An arginine on a helix of the target stood out in the starting model, held between a glutamate from each chain of an antibody Fv. The target was a YlxR family protein from Actinomycetota, possibly a single domain of it. All structures and binding effects here were computed, and only experiments could confirm them.

Target sequence: MAGGGGPRRTCVGCRRTTHPDDLVRVVRTDDAGLVVGRHLPGRGAWICRDPACVALALRRRAFPRALRGEVRPEAVAALDVAITA

Starting design: VH: QVQLVQSGAEVKKPGSSVKVSCKASGGSFSDYPISWVRQAPGQGLEWMGGIFPLYDLINYAQKFQGRVTITADESTSTAYMELSSLRSEDTAVYYCAREYYPDDDSPTGPLGGFDIWGQGTTVTVSS VL: QSALTQPASVSASPGQSITISCTGTSSDVVLGEFVSWYQQHPGKAPKLLIFDVSKRPSGVSHRFSGSKSGNTASLTISGLQAEDEADYYCSSLDRLAREVFGTGTKVTVL

Backbone model:
């Protein structure tokens, strides 16, 4: 195993760093929405599959910071569906 | 700049309810989470729950689930905490507090703790 | 409800340094990634001293510093002054993003 253990990503909710397979990648859309997709082009943000991390991300305004753009509050609140899928 | 002003002291009988208000001024109300924290005489701080009005996101401490209701009225910039089925051990000072949002562009930026507190509302429950 | 354990009291003379610990006490009471510290003088609302483990809000003296190692966070007060006599509370978040306060520490300046 190479040193460093391969790529790691940080959850924008809880700030824990872990393997990407344990996280969901989210990309900002032109209408200030969010879409889930590991391979979508553009700047992405990573979040745990955990409703508590979505709540933290809302409290911290993590997605506008991470994605460098406005994000509609209802789009963040709706991530629970994508995370549980 | 932001100030939180709470309603005045209350004396209540066991079994009744109390509703404490927390009016925000000097800033945007809906953009900040508001929490309720109580402190019984001679005791520590105890988080009861909070609301983030922008997202209508409400979270309660397990101990108070079913007895506490936290709401917000954005038109008056006021948060409310209502505690029902009062008991003598609910005698405490009840604070509202605002969560700090540091202006930090980091994607993993900080969670700020409670930087603005109301003056506290004394609730006395006596038979 | 989970609690964070602090020493009940700490005392020292003016000019000395003290450290207040804040520890999760079980697998269900784990110090989260976000730690804050509050100072409370008698009869007054708490005042935020430290957020996000080690950051100071504007206007808070550099004599206050915070750190974290494993399941223990620490608040250090250097150059202890009479006005530092107060109660101190840590706080963090549990696994459900609920606030948890520590048990509190009374600091006495001798």
């Amino acid at each position: 195993m190479a040193g460093g253990g391969g790529p790691r990503r940080t959850c924008v909710g809880c700030r824990r760093t872990t393997h990407p397979d344990d996280l969901v990648r989210v990309v900002r859309t032109d209408d200030a929405g969010l879409v889930v997709g590991r391979h979508l082009p553009g700047r992405g943000a990573w979040i745990c599959r955990d409703p508590a991390c979505v709540a933290l991300a809302l409290r911290r305004r993590a997605f506008p910071r991470a994605l460098r753009g406005e994000v509609r509050p209802e789009a963040v609140a709706a991530l629970d569906v994508a995370i549980t899928a | 700049q932001v100030q939180l002003v709470q309603s005045g002291a209350e004396v209540k009988k066991p079994g009744s309810s109390v509703k404490v208000s927390c009016k925000a001024s000097g800033g945007s109300f809906s953009d900040y989470p508001i929490s309720w924290v109580r402190q019984a005489p001679g005791q520590g701080l105890e988080w009861m729950g909070g609301i983030f009005p922008l997202y209508d996101l409400i979270n309660y401490a397990q101990k108070f689930q079913g007895r506490v209701t936290i709401t917000a009225d954005e038109s008056t910039s006021t948060a409310y905490m209502e505690l029902s089925s009062l008991r003598s051990e609910d005698t405490a000072v009840y604070y509202c507090a605002r969560e700090y949002y540091p202006d930090d562009d980091s994607p993993t930026g900080p969670l700020g703790g409670f930087d603005i507190w109301g003056q506290g509302t004394t609730v006395t429950v006596s038979s | 409800q989970s609690a964070l354990t602090q020493p009940a009291s700490v005392s020292a003379s003016p000019g000395q340094s003290i450290t207040i610990s804040c520890t999760g006490t079980s697998s269900d009471v784990v110090l989260g990634e976000f730690v804050s510290w509050y100072q409370q003088h008698p009869g007054k609302a708490p005042k935020l001293l430290i957020f996000d483990v080690s950051k100071r809000p504007s206007g808070v003296s550099h004599r206050f510093s915070g750190s974290k190692s494993g399941n223990t966070a620490s608040l250090t007060i250097s150059g202890l002054q009479a006005e530092d006599e107060a109660d101190y509370y840590c706080s963090s978040l549990d696994r459900l993003a609920r606030e948890v306060f520590g048990t509190g520490t009374k600091v006495t300046v001798l």

Numbering ran sequentially along each chain; binder residues carry VH or VL, and all others are the target's. The arginine was R59, salt-bridged to VH E99 and VL E99. Nearby, R15 paired with VL D52, and R15, R60, R61 and R65 hydrogen-bonded to the VH backbone. A52, A55, L56, L58 and P73 offered nonpolar surface. The starting design served as the first running best.

## Variant 1

VH L54->E / VL L93->F ranked far lower than the start. VH L54 had rested against P73 and VL L93 against L56, but the variant gave no reliable pose. A charge beside proline and a larger ring beside L56 were both plausible costs.

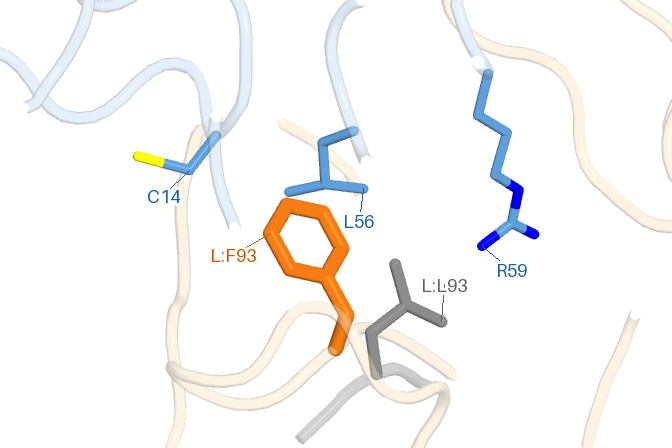
VL L93->F beside C14, L56 and R59, with the old side chain gray, the new one orange and target residues blue. The close-ups each come from a single predicted structure, whose polar contacts are dashed; the text goes by what most predictions agree on, which may be fewer bonds.

## Variant 2

VH L54->V / VL L93->I came out behind in the prediction. Both swaps kept hydrocarbon where the leucines had met P73 and L56. The new contacts were uncertain, though branching nearer the backbone may have fitted one or both sites less well.

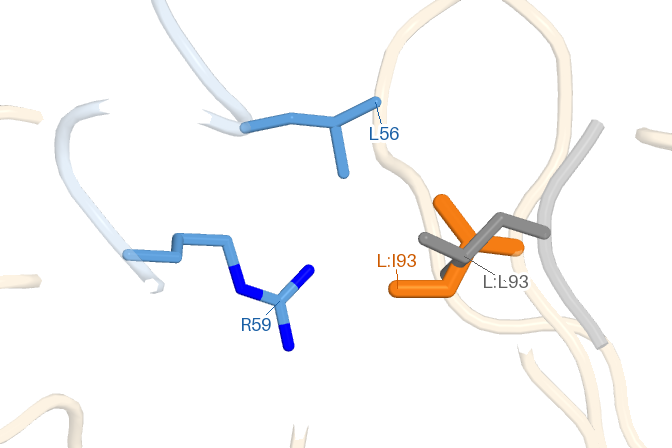
VL L93->I with target L56 and R59.

## Variant 3

VH D104->R / VH T108->D was computed to be strongly unfavorable. The original residues hydrogen-bonded through their backbones, VH D104 to R65 and VH T108 to R15 and R60. The variant could not be placed with confidence, so repulsion between the new arginine and this basic surface remained a guess.

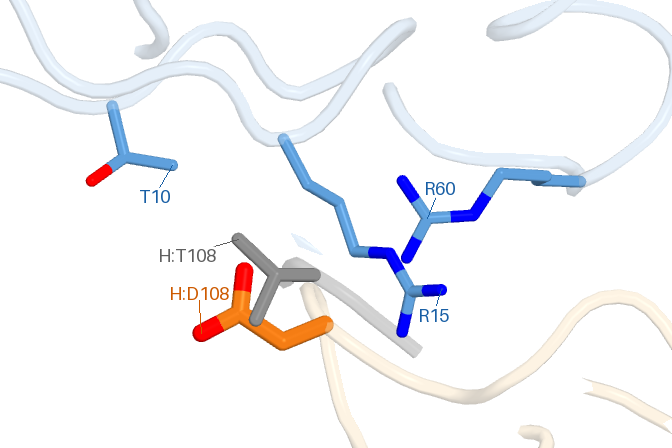
VH T108->D with target T10, R15 and R60.

## Variant 4

VH T108->K / VL L93->S was predicted to bind much more weakly. No dependable pose emerged. Lysine brought positive charge to a position beside R15 and R60, while serine removed the hydrocarbon that had covered L56; either could have contributed.

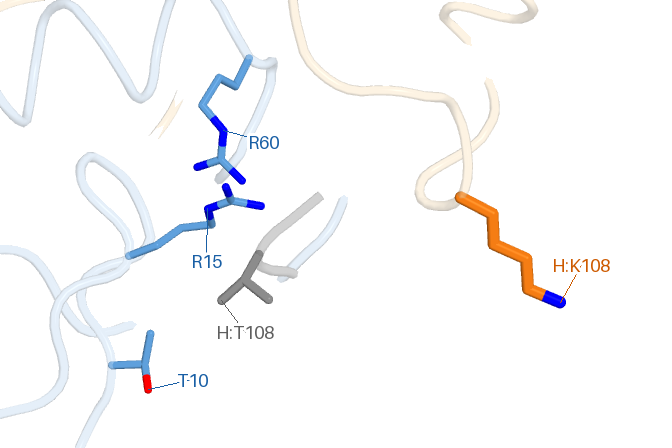
VH T108->K laid onto the earlier design's pose, with target T10, R15 and R60.

## Variant 5

VH F52->A / VH P110->Q fell far behind in the prediction. The VH F52 ring had lain against L58 and R59, whereas VH P110 only grazed R15, R60 and R65. Losing the ring's packing was a possible cause, but the new arrangement was unresolved.

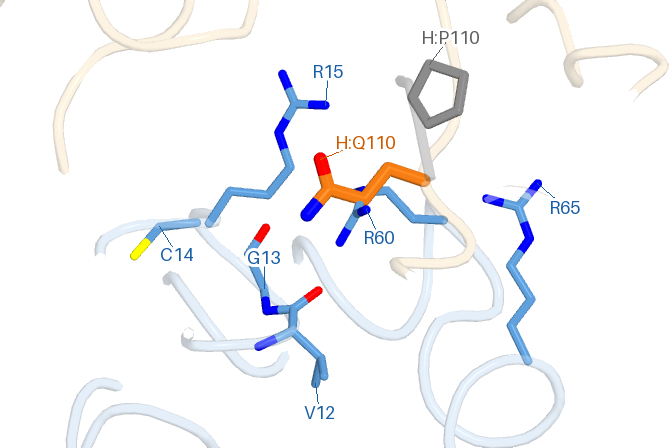
VH P110->Q laid onto the earlier design's pose, with target residues including R15, R60 and R65.

## Variant 6

With VH P102->D / VH P110->W, the design ranked far lower. The VH P102 backbone had hydrogen-bonded to R65, and VH P110 had made only slight contact. Replacing both prolines may have reshaped CDR-H3, though there was no trustworthy pose to check.

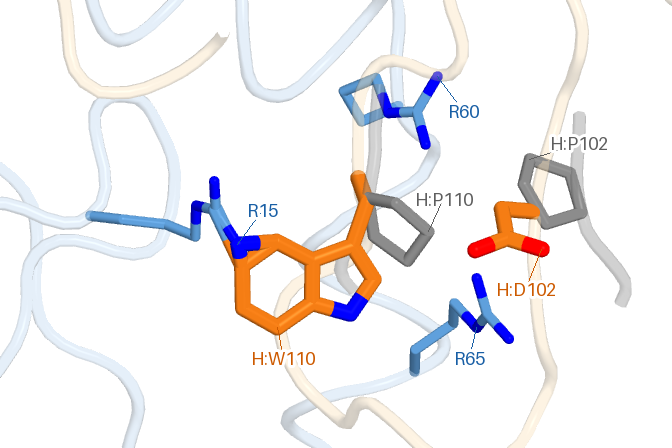
VH P102->D / VH P110->W with target R15, R60 and R65.

## Variant 7

VH S106->G / VH T108->A was predicted to impair binding. VH S106 had brushed R65, and VH T108 had bonded to R15 and R60 through backbone atoms that alanine also has. With the new pose uncertain, the contacts did not explain the decline.

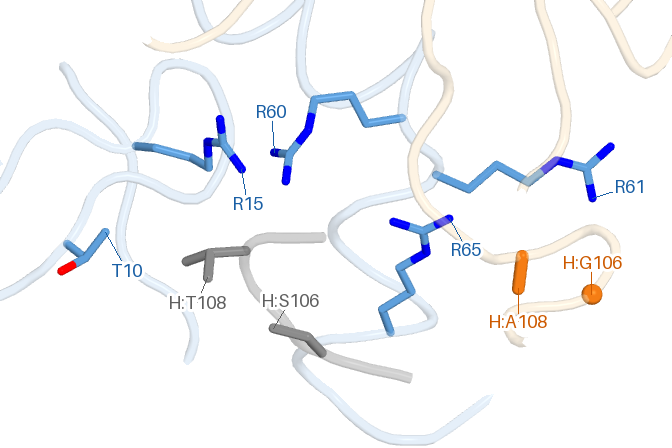
VH S106->G / VH T108->A laid onto the earlier design's pose, with target T10, R15, R60, R61 and R65.

## Variant 8

VH P33->D / VH L57->I ranked about level with the running best. Where proline had scarcely reached R59, VH D33 formed salt bridges with R59 and R61. VH I57 kept L58 and exchanged A55 for P73. VL R95 gained a salt bridge to D50 and contact with A52, and VL A97 met A55.

In return, VH Y55 lost L58, VH L111 lost R59, and VH D104 lost its backbone bond to R65. Gains and losses apparently cancelled, and neither swap was kept.

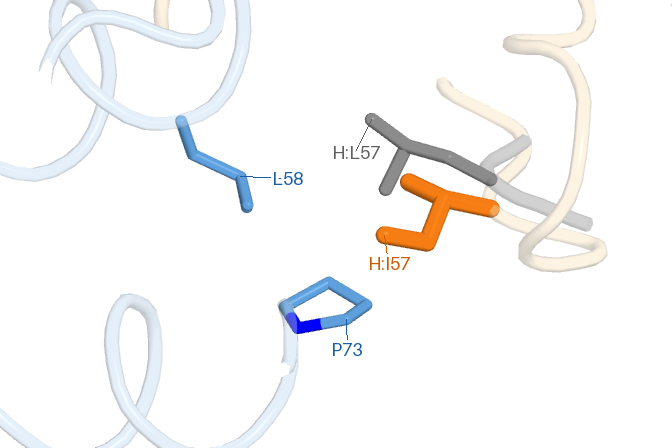
VH L57->I with target L58 and P73, the old binder laid onto the new pose.

## Variant 9

VH D31->N / VL E33->R was computed to be unfavorable. The VH D31 backbone had bonded to R61, and VL E33 had lightly touched C14 and R15. New contacts could not be assigned, but both swaps made the binder more positive, which probably suited an arginine-rich site poorly.

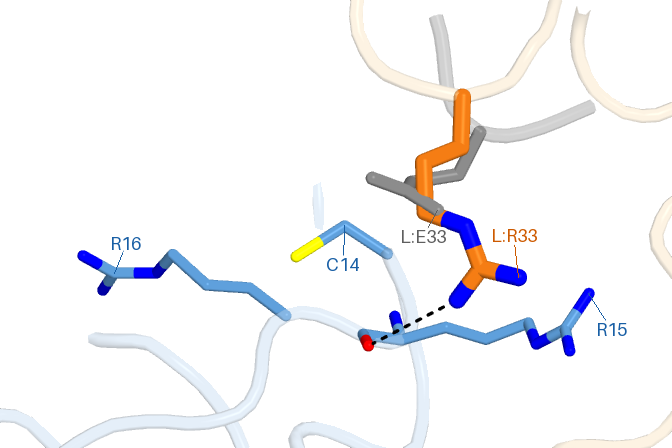
VL E33->R with target C14, R15 and R16.

## Variant 10

VH T108->S / VL E33->K ranked lower, leaving the start as the running best. Serine trimmed a methyl group from the residue whose backbone met R15 and R60, and lysine reversed a charge near R15. Repulsion would fit both basic swaps at VL 33, although neither was tested alone or gave a reliable pose.

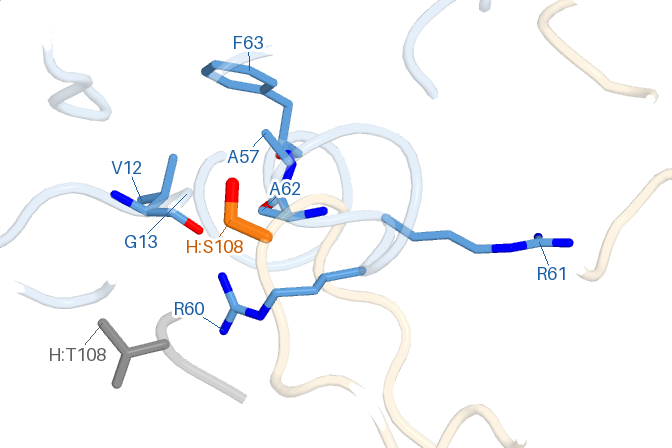
VH T108->S laid onto the earlier design's pose, with target residues including V12, R60 and R61.

## Variant 11

VH Y101->L / VL L31->F came out ahead in the prediction and became the running best. VH L101 still lay against R60 and R61 but gave up the tyrosine's packing and hydrogen bond with R59. VH L57 also lost L58. Neither residue at VL 31 held a steady contact, so the contacts left the gain unexplained.

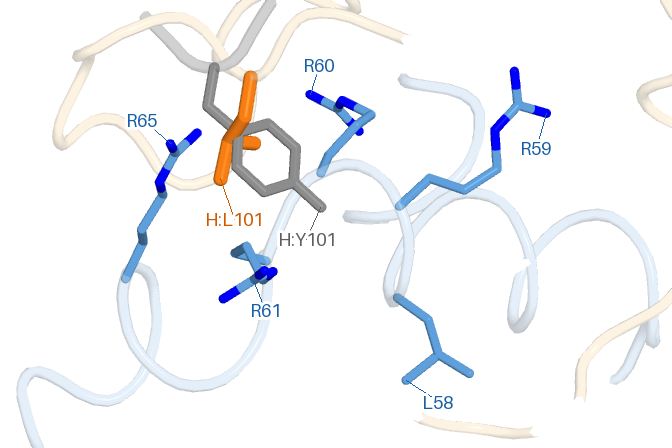
VH Y101->L with target L58, R59, R60, R61 and R65.

## Variant 12

VH T108->D / VH P110->G was predicted to bind more weakly than the new running best and was dropped. VH D108 kept the backbone bonds to R15 and R60 without adding a salt bridge, and VH G110, like proline, only skimmed the target. The cost may have lain elsewhere: VH D31 lost its bond to R61, VH P107 left A66, and VL A97 left A52.

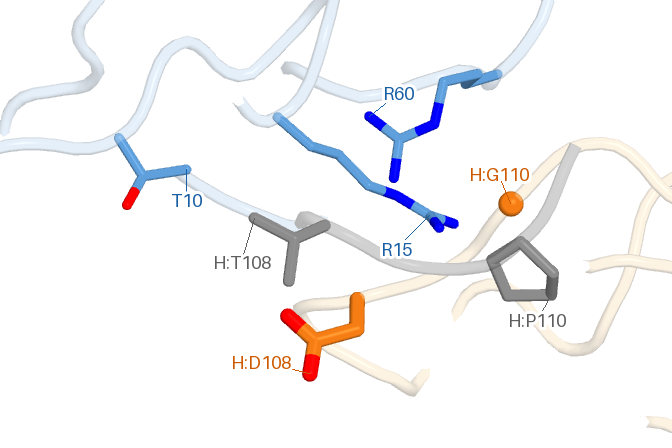
VH T108->D / VH P110->G with target T10, R15 and R60.

## Variant 13

VH P110->G / VL G32->L was predicted to improve binding, and both swaps were carried forward. VH 110 remained a marginal contact, and VL 32 had no steady partner before or after. Around them, VH L111 gained a backbone-to-backbone hydrogen bond with R60, VH T108 reached V12, and the VL S27 backbone bonded to R16. VH D31 lost R61, VH F52 lost R59, and VH L57 lost A55.

Exchanging proline and glycine alters backbone freedom, so the loops may have settled differently. The same glycine swap had appeared in variant 12, which suggested that the accompanying swap mattered.

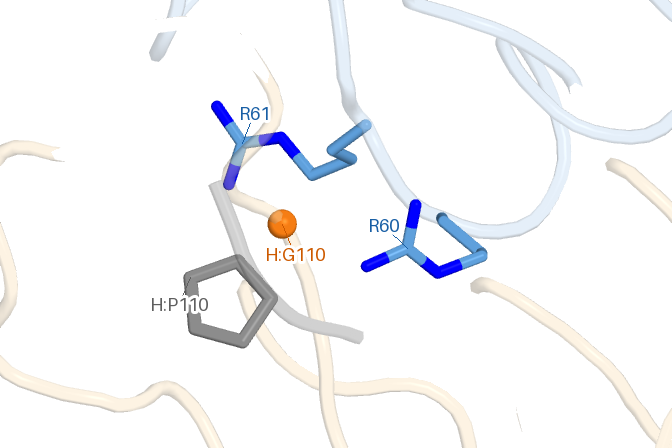
VH P110->G with target R60 and R61, the old binder laid onto the new pose.

## Variant 14

VL F31->Y / VL L93->W ranked far lower. In the running best, VL F31 now nestled against C14, R16 and L56, and VL L93 against L56, R59 and R60. The variant had no credible pose; an added hydroxyl or a bulky indole may have been hard to accommodate around L56.

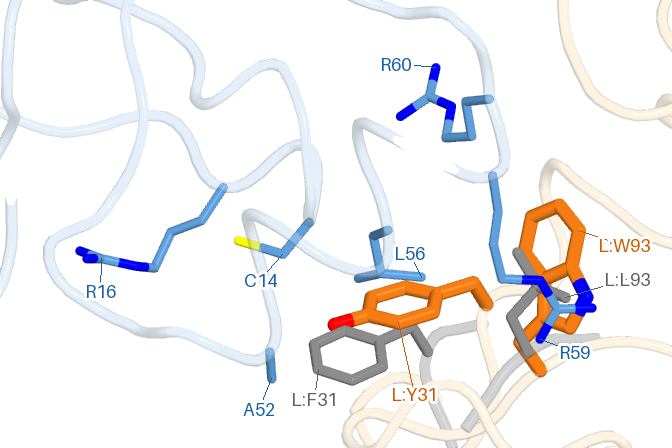
VL F31->Y / VL L93->W with target C14, R16, A52, L56, R59 and R60.

## Variant 15

VH F52->M / VL F34->A was computed to be highly unfavorable. VL F34 had spanned C14, R15, L56 and R60, whereas alanine hardly reached R60. VH F52 by then only grazed R61, and methionine found no steady partner, so the VL ring seemed the greater loss.

The bonds from VH L111 to R60 and VL S27 to R16 also disappeared, as did VH T108 packing with T10. New hydrogen bonds from VH P107 to A66 and VH T108 to R15, plus VH L101 packing with R61, evidently did not compensate.

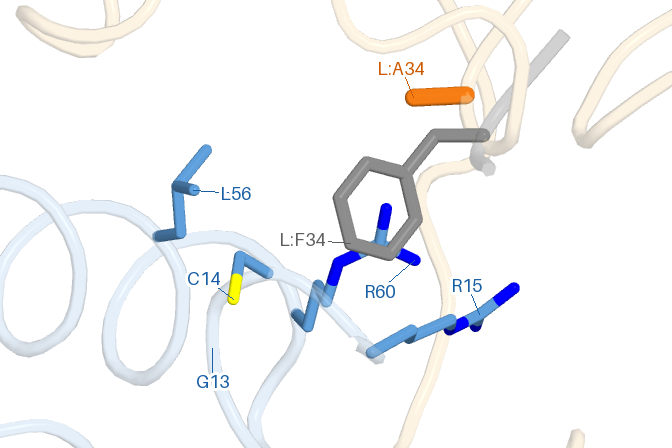
VL F34->A with target G13, C14, R15, L56 and R60.

## Variant 16

VH G109->Y / VH F114->W came out far behind in the prediction. Both positions went from glancing to definite contact: VH Y109 lay against R65 and bonded to R60 through its backbone, while VH W114 met R59. A like-charge approach between VL K55 and R15 also vanished. However, VH T108 lost V12 and VH L111 lost its backbone bond with R60, suggesting that the added bulk disturbed the loop.

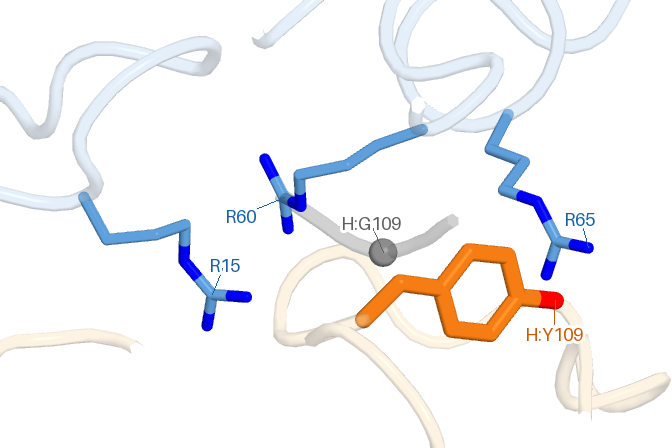
VH G109->Y with target R15, R60 and R65.

## Variant 17

VH P102->W / VL R98->E was predicted to bind more tightly and became the running best. Tryptophan only brushed R65, where proline had made a backbone hydrogen bond, and the backbone-to-backbone bond between VH L111 and R60 was lost. VL 98 had no steady contact in either form. The contacts did not account for the gain, though a more negative binder may have attracted the basic target at longer range.

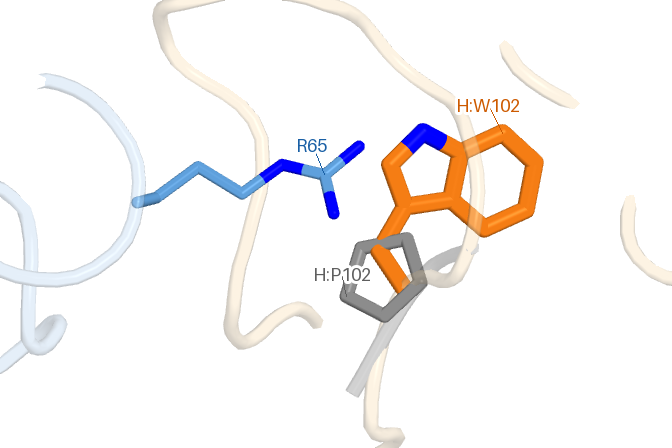
VH P102->W with target R65.

## The final design

Variant 17 was the overall best and ranked far higher than the start. It carried VH Y101->L / VH P102->W / VH P110->G / VL L31->F / VL G32->L / VL R98->E, and its interface was modelled with confidence.

Final design: VH: QVQLVQSGAEVKKPGSSVKVSCKASGGSFSDYPISWVRQAPGQGLEWMGGIFPLYDLINYAQKFQGRVTITADESTSTAYMELSSLRSEDTAVYYCAREYLWDDDSPTGGLGGFDIWGQGTTVTVSS VL: QSALTQPASVSASPGQSITISCTGTSSDVVFLEFVSWYQQHPGKAPKLLIFDVSKRPSGVSHRFSGSKSGNTASLTISGLQAEDEADYYCSSLDRLAEEVFGTGTKVTVL

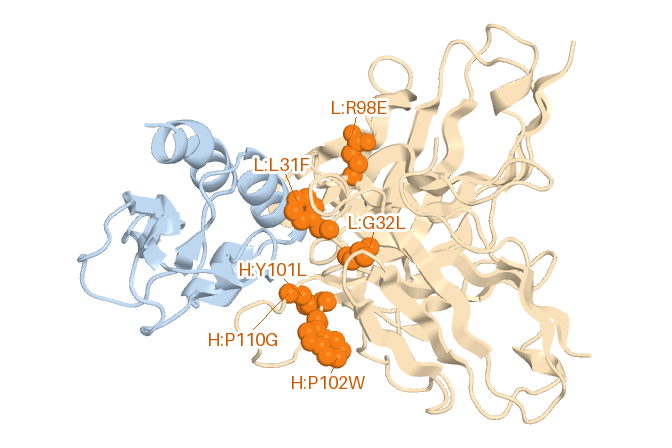
The whole final complex, with the target pale blue, the binder pale orange and side chains that differ from the start as orange spheres.

## What the predictions favored

The predictions favored acidic side chains facing the target's arginines. In the final model, VH E99 and VL E99 held R59, VL D52 paired with R15 and R60, and VL E33 paired with R16. VL R95 supplied the opposite charge for D50. Backbone hydrogen bonds from VH T108, VH L111, VL S27 and VL A97 engaged R15, R60, R16 and R59, respectively, so loop shape probably mattered alongside charge.

Around L56, the favored side chains were nonpolar: phenylalanines at VL 31 and VL 34, which also covered C14, leucine at VL 93 and alanine at VL 97. The rings of VH F52 and VH Y55 lay against R61, with the tyrosine also hydrogen-bonding to it and reaching P73.

The predictions argued against basic residues at VL 33, removing the VL F34 ring, and adding bulk at VH 109 and VH 114 together. Every variant that replaced VL L93, VH T108 or VH F52 ranked lower, and extra acids or extra contacts did not reliably help. Because all swaps came in pairs, these preferences remained inferences. Together they pointed to a binder with close nonpolar packing around L56, well-placed carboxylates and loop backbones free to meet the surrounding arginines.